# Reading a nanobody interface on a deazaflavin-dependent oxidoreductase

The target is a nitroreductase family deazaflavin-dependent oxidoreductase from Actinomycetes, and the binder is a 124-residue nanobody, numbered sequentially along its chain. Every structure and binding outcome here is computed, and none is measured.

Target: MATPPPRARVDGYPSRRKRSTSRRTVLVVTHSRTSGDDFVVVASKGGADQDPDWFKNLQADPGAGVQVGTRRFTARARVASSTEREALWPQMARIFPLYDEYAQKTDRVIPIVLLTPQD

Starting design: QVQLQESGGGLEQAGDSLRLSCAASGLTLRNDDMGWFRQAPGKEREFVAYINPSGDSTYYTNSVKGRFTISRDNAKNTVYLQMNSLKPEDTAVYYCARIDKDGPGFGFGGGFYWGQGTQVTVSS

A model of the two together, with the target as the first chain:
Amino acid sequence: MATPPPRARVDGYPSRRKRSTSRRTVLVVTHSRTSGDDFVVVASKGGADQDPDWFKNLQADPGAGVQVGTRRFTARARVASSTEREALWPQMARIFPLYDEYAQKTDRVIPIVLLTPQD
Amino acid sequence: QVQLQESGGGLEQAGDSLRLSCAASGLTLRNDDMGWFRQAPGKEREFVAYINPSGDSTYYTNSVKGRFTISRDNAKNTVYLQMNSLKPEDTAVYYCARIDKDGPGFGFGGGFYWGQGTQVTVSS
């Protein structure tokens, strides 16, 4: 898909009184990979020892708005199991080999998140 | 309006060289990790090269190591891909992208914009 890359976005403070917006985490995914019907994303944070904020947000509330190119949809997030991660990690590292480098920088087990479309 | 625009593509012979440029408008790239990706007909977009903000750390997919060089000129707000010793399998549309390590996405954390890309065609 040769469209402008979508932006990463986390829904902010919807309760600024009368300007309520979606409280849902919004993920803008620049290049999608799927596993079955799920979209696969990696919470790498460039190999930092801390999880990225979007991952923490999805752990607190797994509902997500997702944008891939011009396509927008609602998804439910879950963290891949250890077995799923072992299968998916090599696929993601083929797409972006720097994932292997990021994993070497940290003792954190970098999570893989599956986004299941809900509509 | 924030945009990345790739340029410099063309029709080349195997063994030729070509330099691609990626210029940004509406944003300053100096603090961004940047990458080049390519998409051949009927195939998925794949990673080609990466460069960190200062330009002192780079990484390449195996099929281009030793032939391609990514660089940046932060004063010109531009990222380059020097492509030497071109092969027919390098034929693709080439895209530059910002890499947001903090965001989602297919591993870059959901970089912000892809341009329209620039076509590189290498004949044997």

The nanobody lays its CDR3 loop across the target's strands, reaching target Lys45 and Trp54. Binder Phe47, in the framework, and Tyr50 and Tyr59, in CDR2, cover the target stretch from Phe96 to Glu101. Framework Glu44 forms a salt bridge with target Arg33.

Each variant is compared with the template, the best design so far. Residues belong to the binder unless marked as the target's.

## Lysine 101 to proline, glycine 105 to valine

In CDR3, Lys101 shares a backbone hydrogen bond with target Lys45 and rests against target Gly46 and Tyr102. Gly105 grazes target Val41, Val42 and Tyr99. When both mutations are applied, predicted binding weakens.

Pro101 still bonds through its backbone but loses the packing, and Gly103 loses its hydrogen bond to target Trp54. Both replacements restrict the backbone, which may strain the loop.

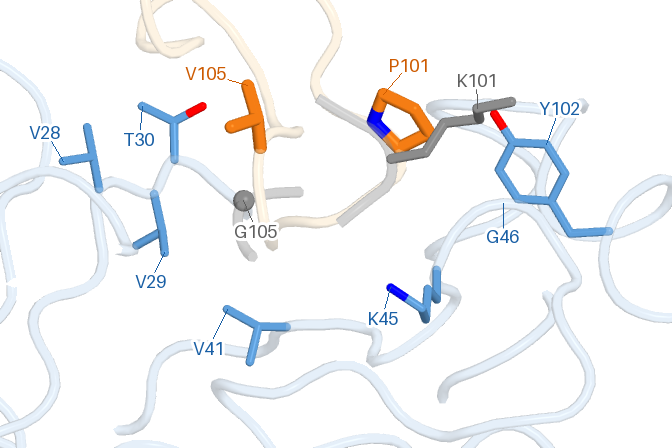
Lysine 101 to proline and glycine 105 to valine near target Lys45, Gly46 and Tyr102, with old side chains gray, new ones orange and target residues blue. Each close-up shows one of several predicted models, with close polar atoms joined by dashes; only those that persist from model to model count as bonds in the text.

## Tyrosine 50 to leucine, glycine 111 to tyrosine

Tyr50 lies against target Leu98, while Gly111 in CDR3 skims target Thr30. With these mutations present, modelled binding appears diminished.

Leu50 keeps its partner and Tyr111 finds no lasting one. The binder shifts and Tyr59 leaves target Pro97, so a looser CDR2 fit may be responsible.

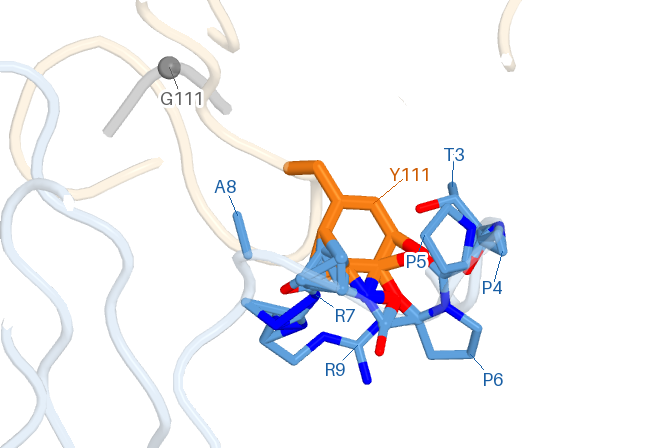
Glycine 111 to tyrosine near target Pro4 to Arg9, with the old binder overlaid on the new pose.

## Aspartate 100 to valine, tyrosine 113 to arginine

In CDR3, Asp100 has no stable partner, and Tyr113 hydrogen-bonds to target Arg7. After these mutations, the binder is expected to lose affinity.

Neither new residue holds a contact, and Asp102 loses its salt bridge to target Lys45. Arginine may be a poor neighbour for the like-charged target Arg7.

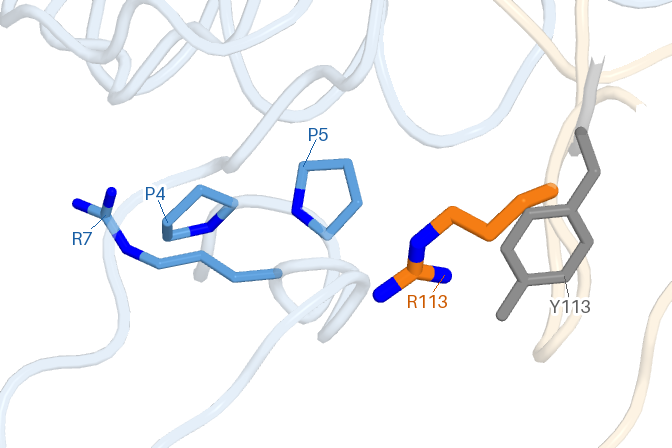
Tyrosine 113 to arginine beside target Pro4, Pro5 and Arg7.

## Glycine 103 to tyrosine, proline 104 to valine

The Gly103 backbone bonds to target Trp54, and Pro104 nestles among target Leu27, Val41 and Trp54. This variant seems, in prediction, to bind less strongly than the template.

Val104 keeps the hydrophobic contacts, and Tyr103 reaches target Tyr13, Pro14 and Ser15. However, Lys101 and Asp102 lose their bonds to target Lys45, and Phe106 leaves target Ile95. The new contacts apparently fail to compensate.

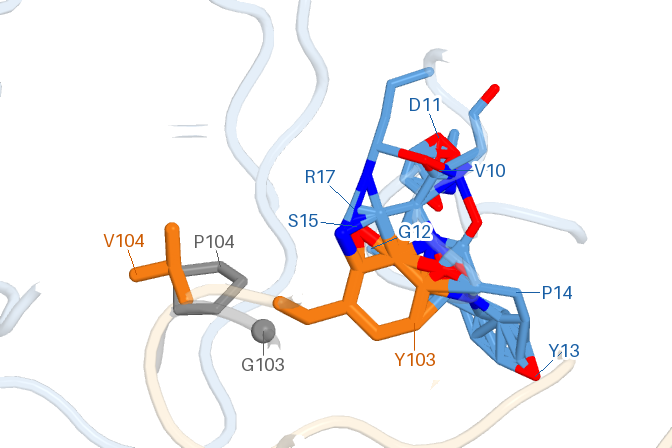
Glycine 103 to tyrosine and proline 104 to valine, with target Val10 to Arg17.

## Glycine 105 to lysine, glycine 109 to leucine

Gly105 touches the target lightly, and Gly109, also in CDR3, has no steady contact. The predicted consequence is weakened binding.

Lys105 only brushes target Val26 to Val28, and Leu109 adds no contact. Neighbouring residues lose interactions with target Lys45, Trp54 and His31, suggesting that the added bulk displaces the loop.

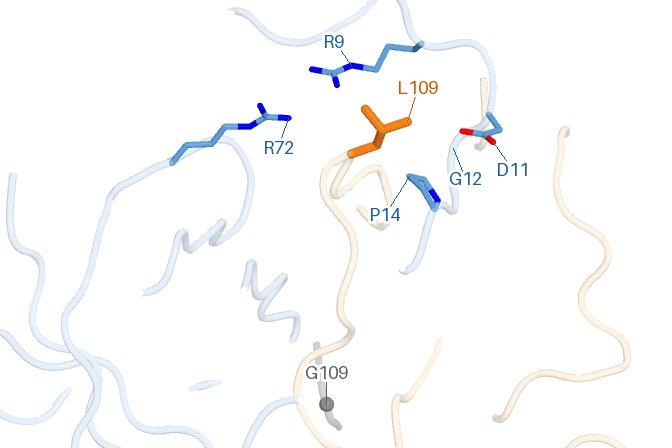
Glycine 109 to leucine near target Arg9, Pro14 and Arg72, with the old binder overlaid on the new pose.

## Aspartate 102 to asparagine, glycine 107 to alanine

Asp102 forms a salt bridge with target Lys45 and a backbone hydrogen bond to target Trp54. Gly107 grazes target Tyr99. When these CDR3 mutations are applied, predicted binding strengthens, and the variant becomes the template.

Asn102 keeps the hydrogen bond but gives up the salt bridge, while Ala107 skims target Thr30. Gly103 loses its bond, and Lys101 approaches the like-charged target Lys105. These contacts do not explain the gain, though alanine might steady a glycine-rich loop.

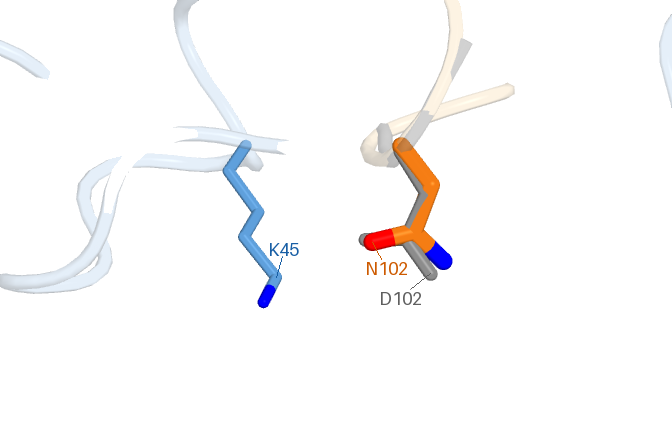
Aspartate 102 to asparagine beside target Lys45.

## Asparagine 102 to tryptophan, phenylalanine 106 to leucine

Asn102 bonds to target Trp54, and Phe106 in CDR3 spans target His31, Ile95 and Phe96. With these mutations present, modelled binding appears sharply diminished.

Trp102 retains the bond and leans on target Lys45, but Leu106 reaches only target Phe96. Leucine may be too small to replace the ring.

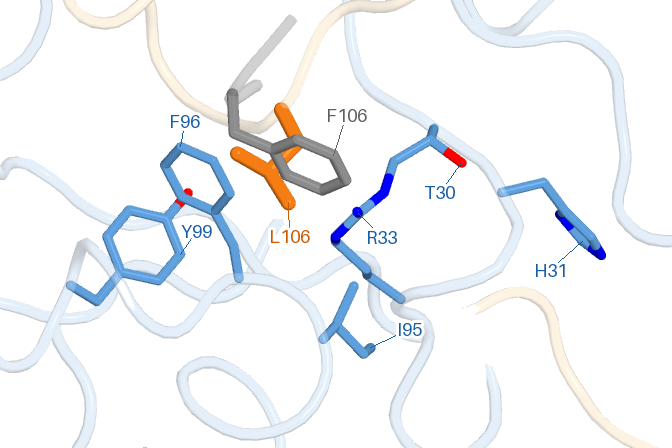
Phenylalanine 106 to leucine near target His31, Ile95 and Phe96.

## Proline 104 to asparagine, phenylalanine 106 to threonine

Pro104 sits against target Leu27, Val41 and Trp54, and Phe106 against target His31, Ile95 and Phe96. After these mutations, the binder is expected to lose much affinity.

Asn104 bonds to the backbone of target Val42 but leaves target Leu27 and Trp54. Thr106 merely brushes target Val28. Small polar side chains probably cover these largely hydrophobic surfaces poorly.

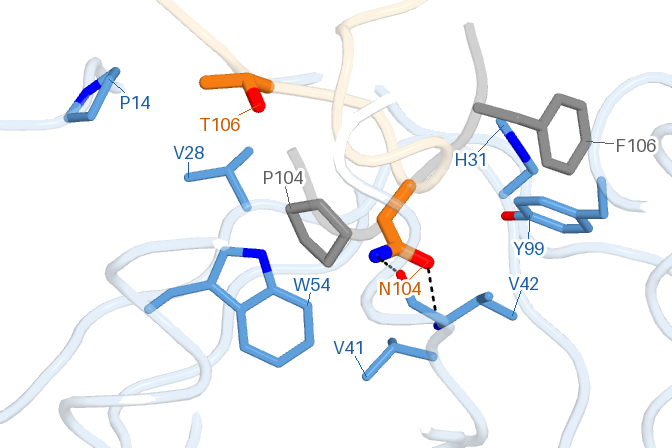
Proline 104 to asparagine and phenylalanine 106 to threonine near target Val28, His31, Val42 and Trp54.

## Tyrosine 50 to methionine, tyrosine 59 to valine

Both tyrosines touch target Leu98, and Tyr59 also covers target Pro97 and Glu101. The variant seems, in prediction, to bind less strongly than the template.

Both replacements still meet target Leu98, but Val59 misses target Pro97. A broad ring probably covers this helix better.

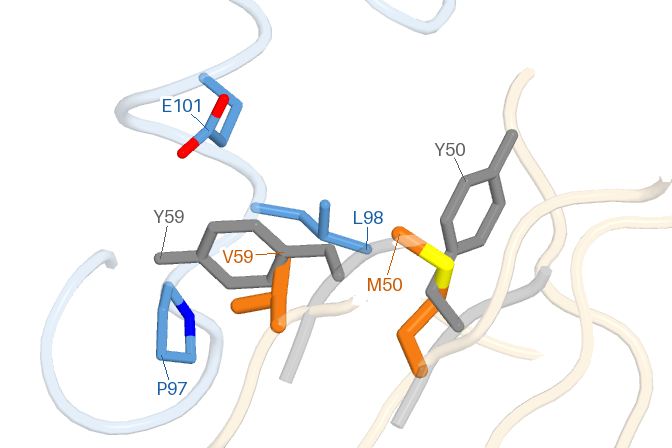
Tyrosine 50 to methionine and tyrosine 59 to valine against target Pro97, Leu98 and Glu101.

## Tyrosine 59 to lysine, aspartate 100 to glutamate

Tyr59 covers target Pro97, Leu98 and Glu101, while Asp100 now grazes target Ala8. The predicted consequence is greatly weakened binding.

Lys59 gains a salt bridge to target Glu101 but, like valine, loses target Pro97. Glu100 holds no contact. The charge pair may be worth less than the ring's packing, though Glu100 could share the blame.

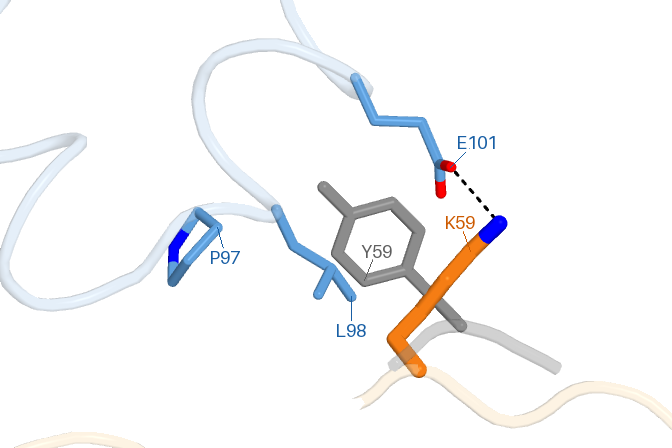
Tyrosine 59 to lysine beside target Pro97, Leu98 and Glu101.

## Phenylalanine 106 to tyrosine, glycine 111 to phenylalanine

Phe106 lies against target His31, Ile95 and Phe96, and Gly111 has no steady partner. When both mutations are applied, predicted binding strengthens, and this variant becomes the template.

Tyr106 keeps the same partners, and Phe111 makes no lasting contact. The pose shifts, but the contacts reveal neither why it improves nor which mutation matters.

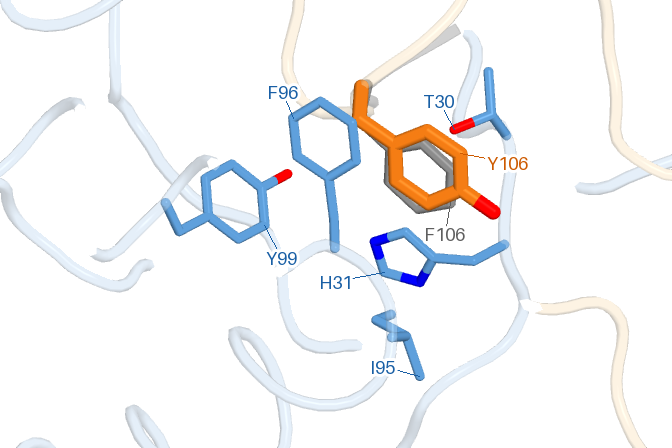
Phenylalanine 106 to tyrosine near target His31, Ile95 and Phe96.

## Glycine 105 to phenylalanine, glycine 109 to asparagine

Gly105 now skims target His31 and Tyr99, and Gly109 skims target Thr30. With these mutations present, modelled binding appears much diminished.

Phe105 presses on target Val28 to Thr30, while Asn109 makes only glancing contact. Framework Phe37 loses target Phe96, and Glu44 loses target Arg33. The large ring may lever the binder out of position.

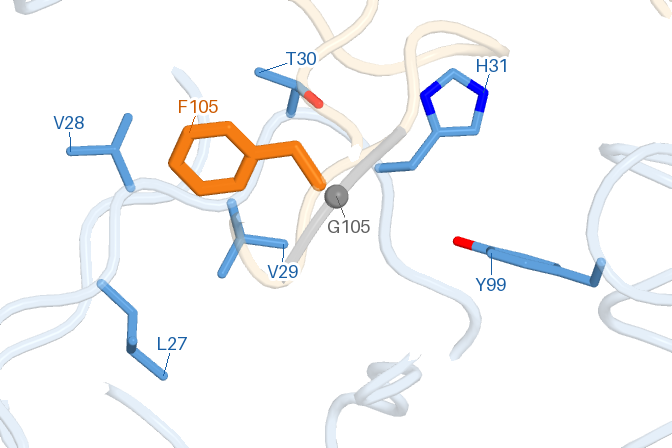
Glycine 105 to phenylalanine over target Val28, Val29 and Thr30.

## Proline 104 to leucine, tyrosine 106 to phenylalanine

Pro104 now touches target Leu27, Val29, Val41 and Trp54 and bonds to target Val42, backbone to backbone. Tyr106 covers target His31, Ile95 and Phe96. After these mutations, a large loss of affinity is expected.

Leu104 keeps only target Leu27 and Trp54, and Phe106 slips from its site. Since phenylalanine occupies that site in earlier templates, losing proline's rigid shape is the likelier cause.

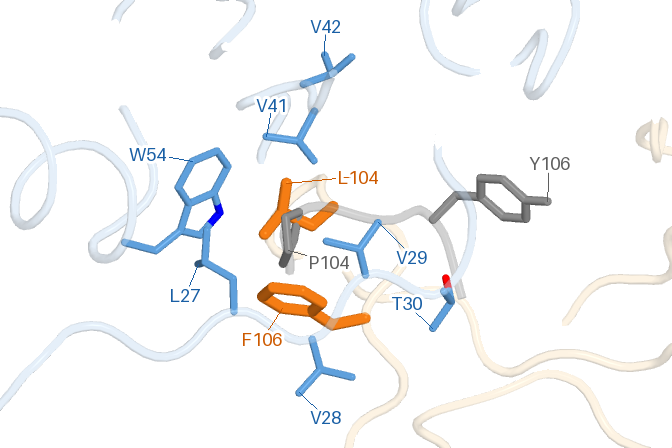
Proline 104 to leucine and tyrosine 106 to phenylalanine near target Leu27, Thr30 and Trp54.

## Alanine 107 to glycine, phenylalanine 111 to glycine

Ala107 only grazes target Thr30, and Phe111 has no steady contact. The variant seems, in prediction, to bind far less strongly than the template.

Gly111 remains unengaged, while Gly105 and Gly107 gain backbone bonds to target Tyr99 as the pose shifts. One or both removed side chains probably help shape CDR3, despite hardly touching the target.

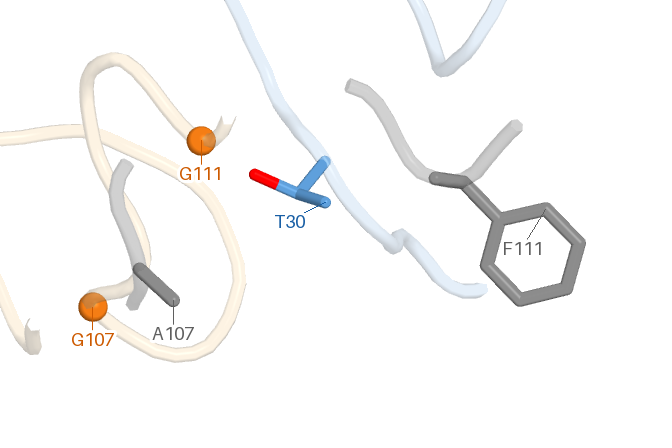
Alanine 107 and phenylalanine 111 to glycine, with target Thr30 and the old binder overlaid on the new pose.

## Proline 104 to leucine, glycine 105 to glutamine

Pro104 sits between the target's strands and its Trp54, while Gly105 skims target His31 and Tyr99. The predicted consequence is greatly weakened binding.

Leu104 moves to target His31, Ile95 and Phe96, the site Tyr106 holds in the template. Gln105 takes over target Val29, Val41 and Val42, and Lys101 loses its backbone bond to target Lys45. The loop appears to rearrange into a poorer fit.

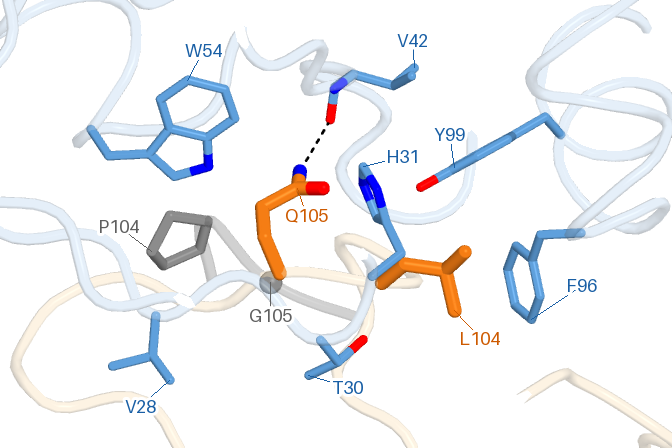
Proline 104 to leucine and glycine 105 to glutamine near target His31, Val42 and Phe96, with the old binder overlaid on the new pose.

## What this target wants

The best design carries aspartate 102 to asparagine, phenylalanine 106 to tyrosine, glycine 107 to alanine and glycine 111 to phenylalanine. Its predicted binding is far better than the start's, with moderate confidence in the modelled interface.

Final design: QVQLQESGGGLEQAGDSLRLSCAASGLTLRNDDMGWFRQAPGKEREFVAYINPSGDSTYYTNSVKGRFTISRDNAKNTVYLQMNSLKPEDTAVYYCARIDKNGPGYAFGGFFYWGQGTQVTVSS

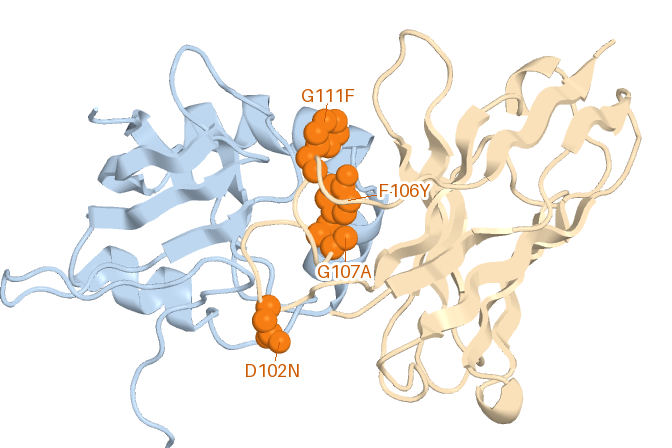
The final complex, with the target pale blue, the binder pale orange and side chains that differ from the start as orange spheres.

Because mutations come in pairs, preferences at single positions remain inferences. The predictions favor proline at 104 against target Leu27, Val29, Val41 and Trp54, and an aromatic ring at 106 against target His31, Ile95 and Phe96. They also favor keeping Tyr50 and Tyr59 on the target helix around Leu98. Phe37, Phe47 and Ile99 on target Phe96, and Glu44 on target Arg33, support the interface but are untested.

Within CDR3, the predictions favor Lys101 and Asn102, whose backbones bond to target Lys45 and Trp54 respectively, glycines at 103, 105 and 109, and Ala107 together with Phe111. They argue against bulk at 105, small or polar replacements for the packing rings, and new contacts gained by displacing the loop.